Q: The target is bacterial large ribosomal subunit protein uL23: MDLDQVIIKPVITEKSTLIRDKQNKYVFIVDKKADKISIYKAIKNMFNVSPLKINVINVGGKLKRVRYKYGFTSSFKKAVITLKKGDKIAIFEGV

The starting binder is a nanobody, numbered sequentially along its chain: DVQLQASGGGSVQAGGSLRLSCVASQNLSRNYLMGWYRQVPGSQRERVALIFRDDTYYAGSVEGRFTISRDNAKNSIYLQMNNLKPEDSAVYYCRAVRRGSYWGQGTQVTVSS

Modelled complex:
């Protein structure tokens, strides 16, 4: 898998902001096929930080009606990236 | 090392519109996380809008009024600011983040009632 395809987007919510501020943890949506090794390499390549820990959460699809059909919502994978003290991913900084 | 040039600020009456531009000194990949911040004197810079690839994020105070966009052919991002309010008055800064963090110089936006 190309490292540029691993990280899909940051998760910026009230909850994710709290764990960033208190625990230096950062949350991303990542490719469903990504493993911890590829996520580590992608974060290091993209943001020049070396994660201490990566937790991966697989979120399954839910059954729902879409127009006139039933189908599952898309499943996705979250990565919770723990950085060592002093490291940060600056785009999450703000007031 | 990336240099960013912000422009498009000015004075406008409440309810008016402005479009800010930020041009990069080199072609930035889609893996740069870019955005606009603003600062009033005596306060910290606040995050206004972010863009990462095709995804956008907005501060609650500007959602529905501001639109961030990216033009990769021109190495630029934009902030379309509609229905401007006096509380939107600030110096606006663009930022690009990947391995490093880079700031543009500010552009002043002044909204009079």
């Amino acid at each position: 898998m190309d490292l540029d395809q691993v990280i899909i987007k940051p998760v910026i919510t009230e909850k994710s902001t709290l764990i960033r501020d208190k625990q230096n943890k950062y949350v991303f949506i990542v490719d469903k096929k990504a493993d911890k090794i590829s996520i580590y390499k992608a974060i290091k390549n993209m943001f020049n930080v070396s994660p201490l820990k990566i937790n991966v959460i697989n979120v399954g699809g839910k059954l729902k009606r879409v127009r006139y059909k039933y189908g599952f919502t898309s499943s996705f994978k979250k990565a919770v990236i723990t950085l060592k003290k002093g490291d940060k991913i600056a785009i999450f900084e703000g007031v | 090392d990336v240099q960013l040039q912000a422009s498009g600020g000015g004075s406008v009456q409440a309810g008016g519109s402005l479009r800010l531009s930020c041009v990069a000194s080199q072609n930035l990949s889609r893996n740069y996380l870019m955005g606009w911040y603003r600062q009033v004197p005596g306060s910290q810079r606040e995050r206004v809008a972010l863009i990462f690839r095709d995804d956008t994020y907005y501060a609650g105070s500007v959602e529905g009024r501001f639109t961030i966009s990216r033009d990769n052919a021109k190495n630029s991002i934009y902030l379309q600011m509609n229905n401007l309010k006096p509380e939107d008055s600030a110096v606006y800064y663009c930022r690009a983040v990947r391995r490093g963090s880079y700031w543009g110089q500010g552009t002043q936006v002044t909204v009079s009632s």

A: However plausible, the structures and binding effects that follow are all predictions, not measurements.

Q: What would you expect L33M in the binder to do to binding, if anything?

A: Probably nothing. In CDR1, leucine packs against target P10 and I91. Methionine keeps both and also reaches target F47, with no predicted benefit. The starting design remains the incumbent.

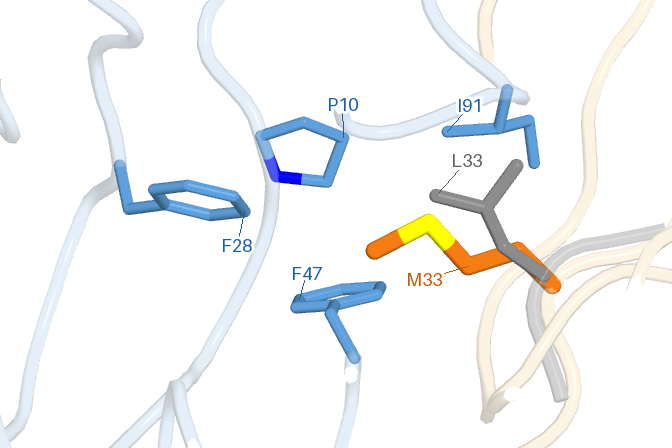
L33M beside target P10, F47 and I91, with the old side chain gray, the new one orange and the target's residues blue. Here and below, any dashes link polar atoms that lie close in one sampled model; the text counts only contacts that most of the models share.

Q: Does R98L improve recognition of the target?

A: Yes, predicted recognition improves, making this the incumbent. In CDR3, arginine lies against target M46, while leucine touches both M46 and F47, greasy neighbors that plausibly suit an uncharged side chain. Binder R95 also gains a hydrogen bond to the backbone of target E93, though two framework hydrogen bonds disappear.

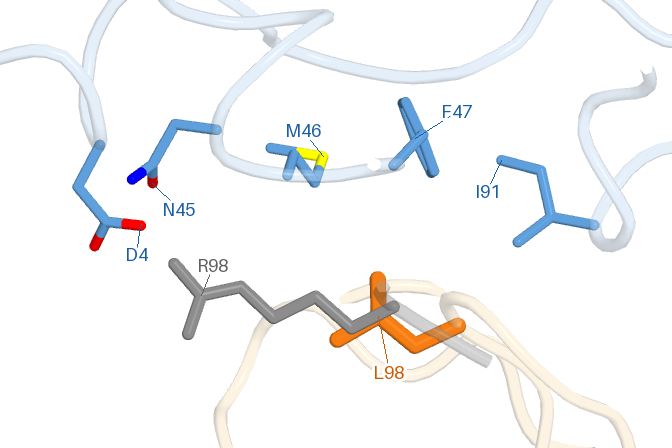
R98L with target M46, F47 and I91.

Q: Is the V97A variant a stronger binder than the incumbent, or a weaker one?

A: A stronger one, by prediction, so it is carried forward. Alanine keeps valine's contacts with target A90 and I91, and binder R95 gains a hydrogen bond to the backbone of that A90. The smaller side chain may let CDR3 settle closer.

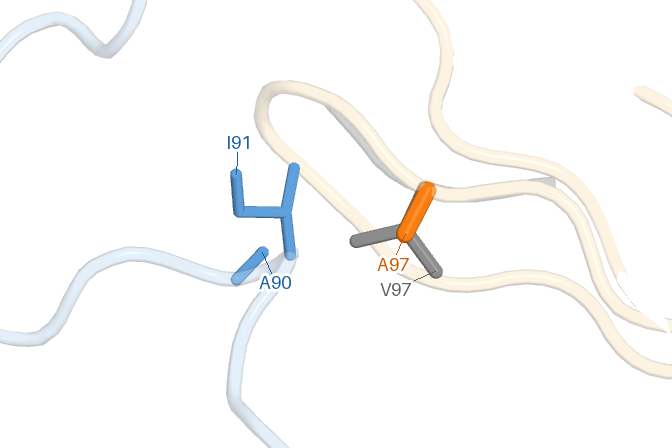
V97A with target A90 and I91.

Q: Suppose R30F is introduced. What happens to binding?

A: Predicted binding decreases sharply. In the incumbent, this CDR1 arginine forms a salt bridge with target D4. Phenylalanine cannot pair with that charge and finds no lasting contact, and binder R53 loses its own bridge to the same aspartate.

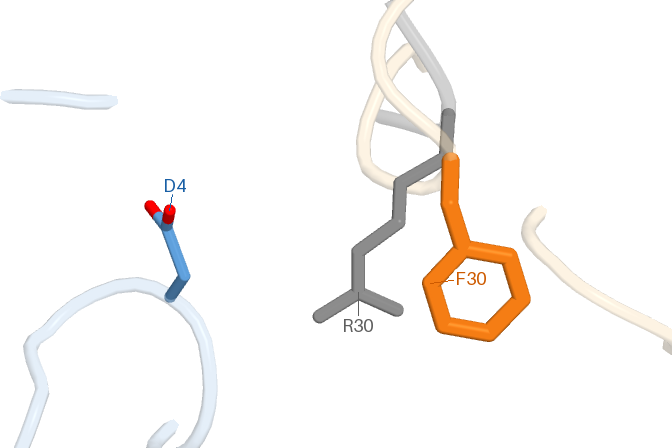
R30F with target D4.

Q: Is binding lost with R95N?

A: Yes, modelled binding declines. This CDR3 arginine hydrogen-bonds to the backbone of target A90 and E93. Asparagine merely rests against target I91, probably because it is too short to make those bonds.

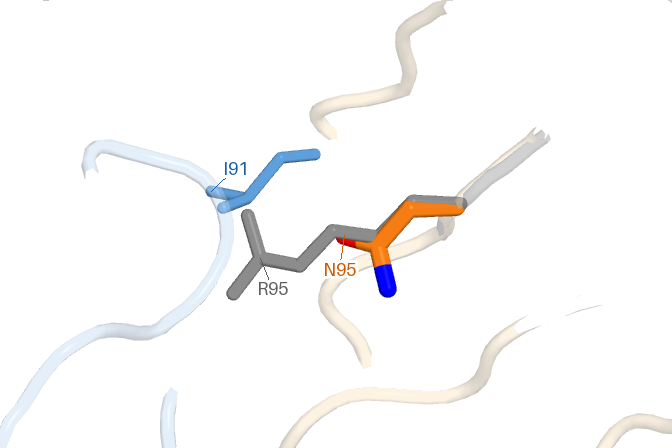
R95N with target I91, the old binder laid onto the new pose.

Q: What would you expect from L98P?

A: Probably no change in binding, so leucine stays. Proline trades leucine's contact with target F47 for one with M46, remaining on the same nonpolar patch. Elsewhere, binder R53 and D55 lose salt bridges while binder Y37 gains a hydrogen bond, amid shifts that apparently even out.

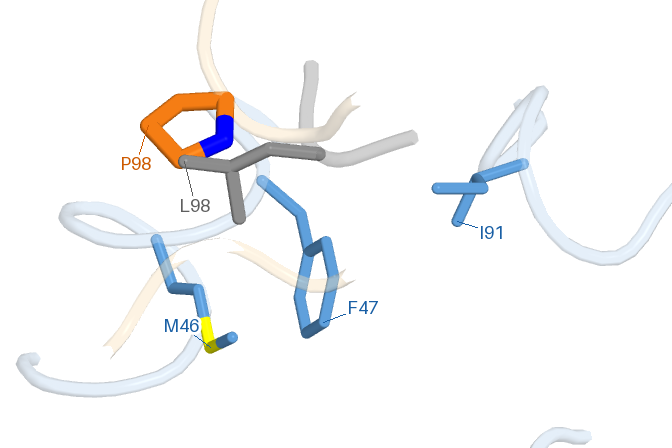
L98P with target M46, F47 and I91.

Q: Does R53H confer better recognition?

A: No, predicted recognition worsens greatly. From CDR2, arginine hydrogen-bonds to the backbone of target D4 and I7 and pairs with the charge of D4. Histidine, shorter and mostly neutral, bonds to the backbone of target I8 and packs there instead, evidently a poor exchange. Several CDR3 contacts also go.

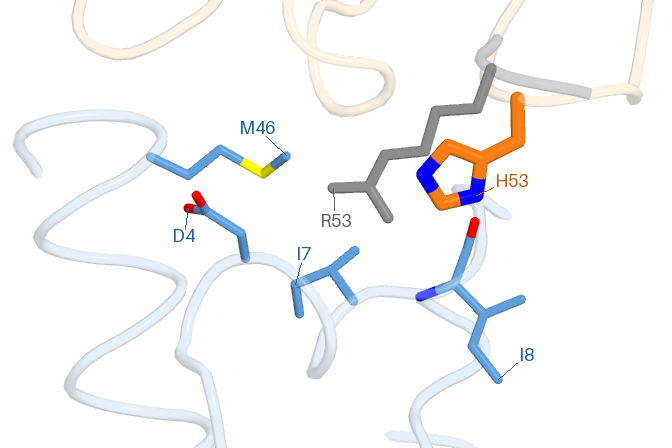
R53H with target D4, I7 and I8.

Q: Which better describes the L50K variant, stronger or weaker than the incumbent?

A: Weaker, as modelled. This CDR2 leucine only grazes target I12, and lysine grazes I12 and I91. The contacts explain little, though a charge beside two isoleucines may be unwelcome.

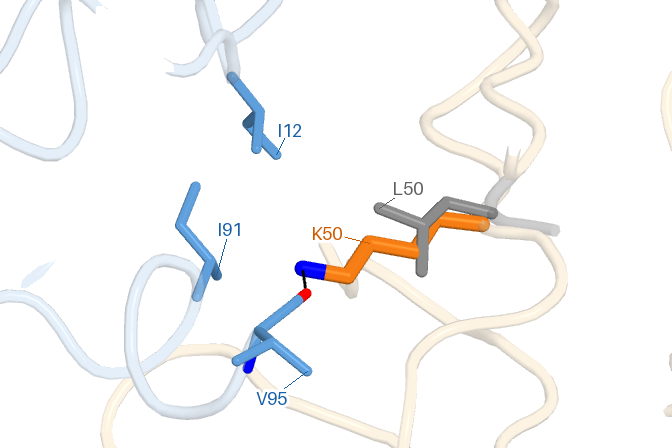
L50K with target I12, I91 and V95.

Q: If G100N goes in, what happens to binding?

A: Predicted binding increases, and this variant becomes the incumbent. Both glycine and asparagine hardly touch target A90, so the effect looks indirect. Binder framework residues Y37 and W103 now meet target G94, and binder R47 meets target I12. Replacing a flexible glycine may steady CDR3.

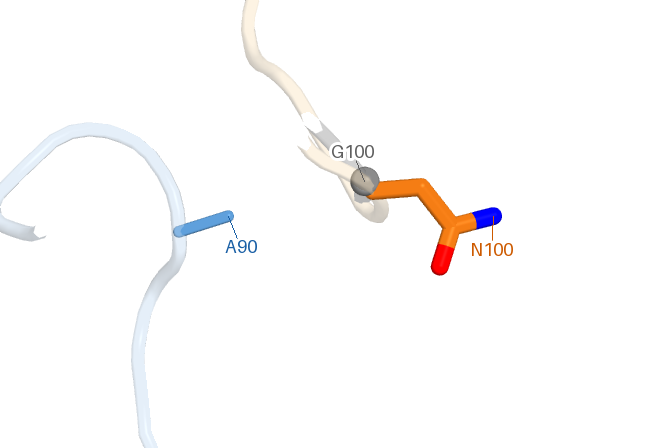
G100N with target A90.

Q: Does reverting with L98R cost any binding?

A: Yes, predicted binding declines. Arginine hydrogen-bonds to the backbone of target M46 but gives up leucine's packing on F47. Meanwhile, binder R99 loses its bond to that same backbone, so the new bond seems only to replace an existing one.

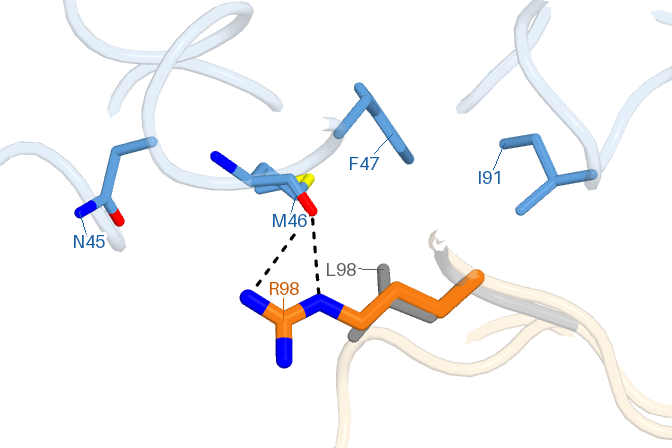
L98R with target M46, F47 and I91.

Q: What would you expect L98D to do to the strength of binding?

A: Probably weaken it a great deal. Where leucine rests on target F47, aspartate only brushes F47, A90 and I91. A carboxylate is likely costly among these nonpolar residues, and contacts with target I12 and V95 are lost too.

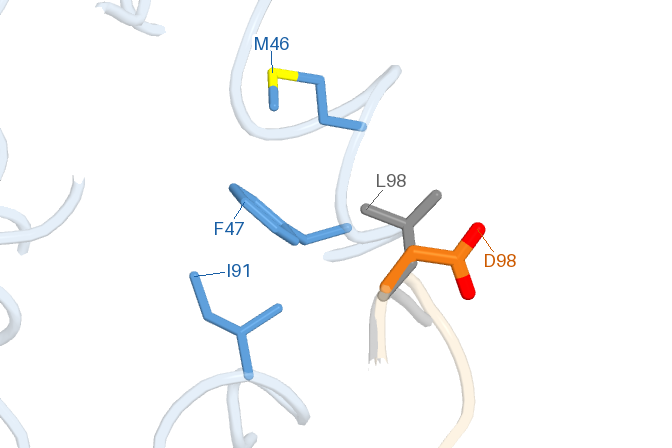
L98D with target M46, F47 and I91.

Q: Is recognition improved by L33I?

A: No, it worsens in the prediction. Both isomers pack against target I91, but with isoleucine, binder R47 and L50 lose target I12, and binder A97 loses target A90. Branching near the backbone, which leucine and methionine lack, may disturb the surrounding fit.

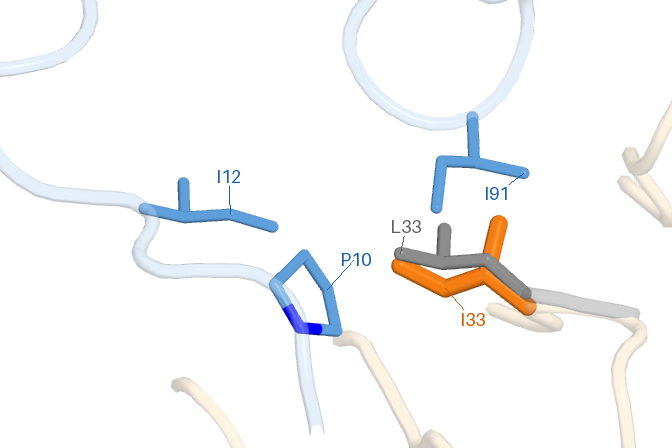
L33I with target P10, I12 and I91.

Q: Does R30E make a stronger binder than the incumbent, or a weaker one?

A: A far weaker one, by prediction. The salt bridge to target D4 goes, and glutamate holds no stable contact. Repulsion may contribute, but neutral phenylalanine also fares badly here, which points to losing arginine as the shared cause.

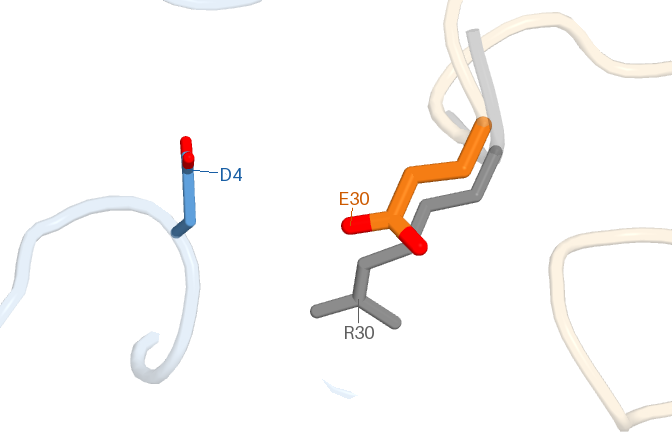
R30E with target D4.

Q: What happens to binding on introducing F52L?

A: Predicted binding drops steeply. The CDR2 phenylalanine lies against target K9 and P10, and an aromatic face generally suits a proline ring. With leucine, the complex cannot be placed reliably, so its contacts are unknown, but the broad ring seems important.

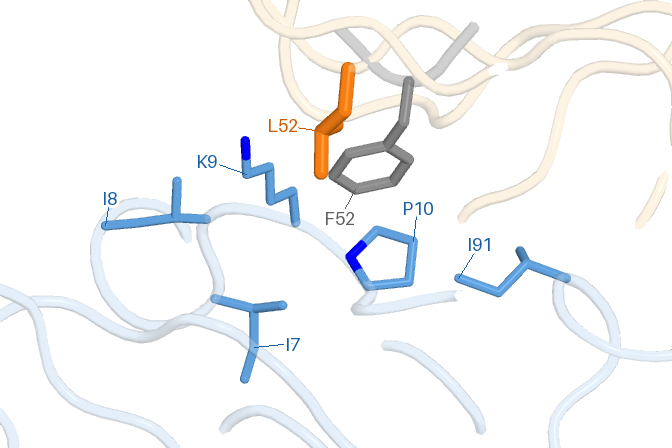
F52L with target I8, K9 and P10.

Q: Is binding lost with R95V?

A: Yes, computed binding declines. Valine's side chain cannot donate hydrogen bonds, so those to the backbone of target A90 and E93 vanish, with no persistent contact in their place. Together with asparagine, this suggests the position needs a long donor.

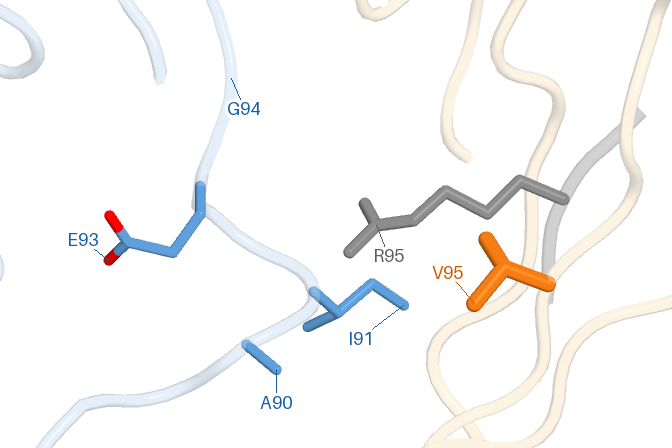
R95V with target A90, I91 and E93.

Q: What effect, if any, would you expect from D55M?

A: Probably much weaker binding. This CDR2 aspartate both packs against target K9 and forms a salt bridge with it. Methionine touches target I8 and K9, but the extra packing apparently cannot replace a negative charge beside the lysine.

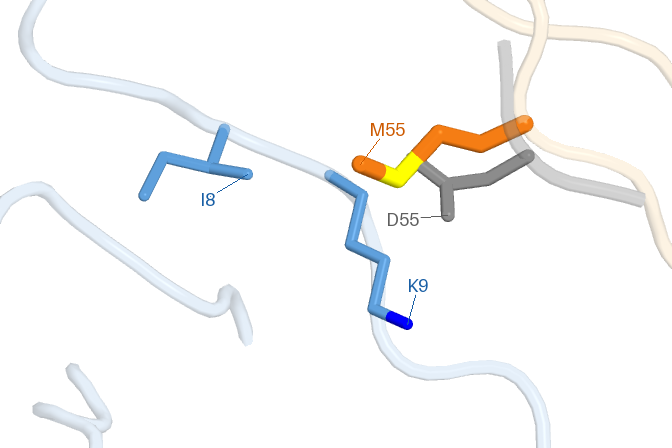
D55M with target I8 and K9.

Q: Does L98I improve recognition?

A: No, modelled recognition worsens. Isoleucine packs on target M46 instead of F47, and binder Y37 loses target V95. Proline makes the same switch to M46 without penalty, so that alone is no explanation; the side chain's exact shape may matter.

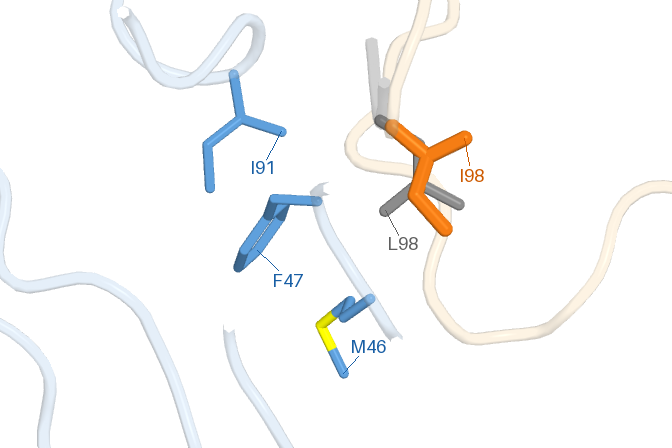
L98I with target M46, F47 and I91.

Q: Stronger or weaker than the incumbent: which describes S101Y?

A: Much stronger, as predicted, and it becomes the incumbent. Serine in CDR3 scarcely reaches target A90, whereas tyrosine lies against target E93 and G94. Its ring plausibly covers a stretch that serine is too small to use. Binder R95 and W103 also gain contact with target V95, and binder F52 with target I8, although a few other contacts lapse.

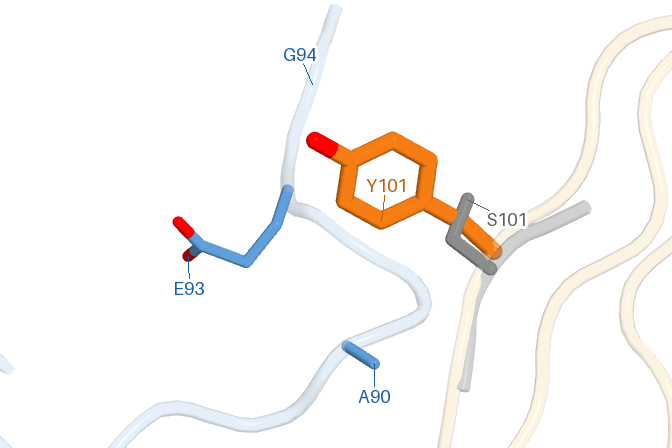
S101Y with target A90, E93 and G94.

Q: Which design is best overall?

A: The one carrying V97A+R98L+G100N+S101Y, all in CDR3, which is predicted to bind far better than the start, with a confidently modelled interface.

Its sequence is: DVQLQASGGGSVQAGGSLRLSCVASQNLSRNYLMGWYRQVPGSQRERVALIFRDDTYYAGSVEGRFTISRDNAKNSIYLQMNNLKPEDSAVYYCRAALRNYYWGQGTQVTVSS

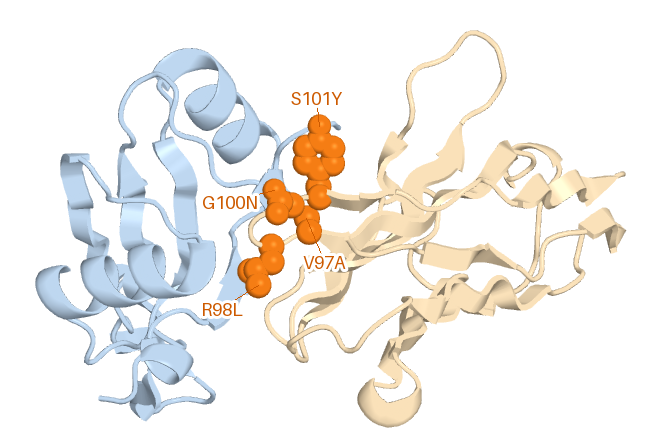
The whole final complex, with the target pale blue, the binder pale orange and side chains that differ from the start as orange spheres.

Q: What does this target want from a binder?

A: The predictions favor a CDR2 that grips the target's N-terminal stretch. That means an aromatic ring at binder 52 over target I8, K9 and P10, arginine at 53 for the backbone of target D4 and I7, and an acid at 55 opposite target K9. Arginine is also favored at binder 30, although its bridge to target D4 is not evident in the final model.

In CDR3, they favor arginine at 95 to bond with the backbone of target A90, I91 and E93, a small alanine at 97, and leucine or proline at 98 against target M46 or F47. Asparagine is preferred to glycine at 100, and tyrosine at 101 covers target E93 and G94. Binder Y57 and R99 also hydrogen-bond to the target's backbone, but no substitution tests them.

They disfavor charge at binder 50 or 98, isoleucine at 33 or 98, and shorter replacements for the arginines at 30, 53 and 95.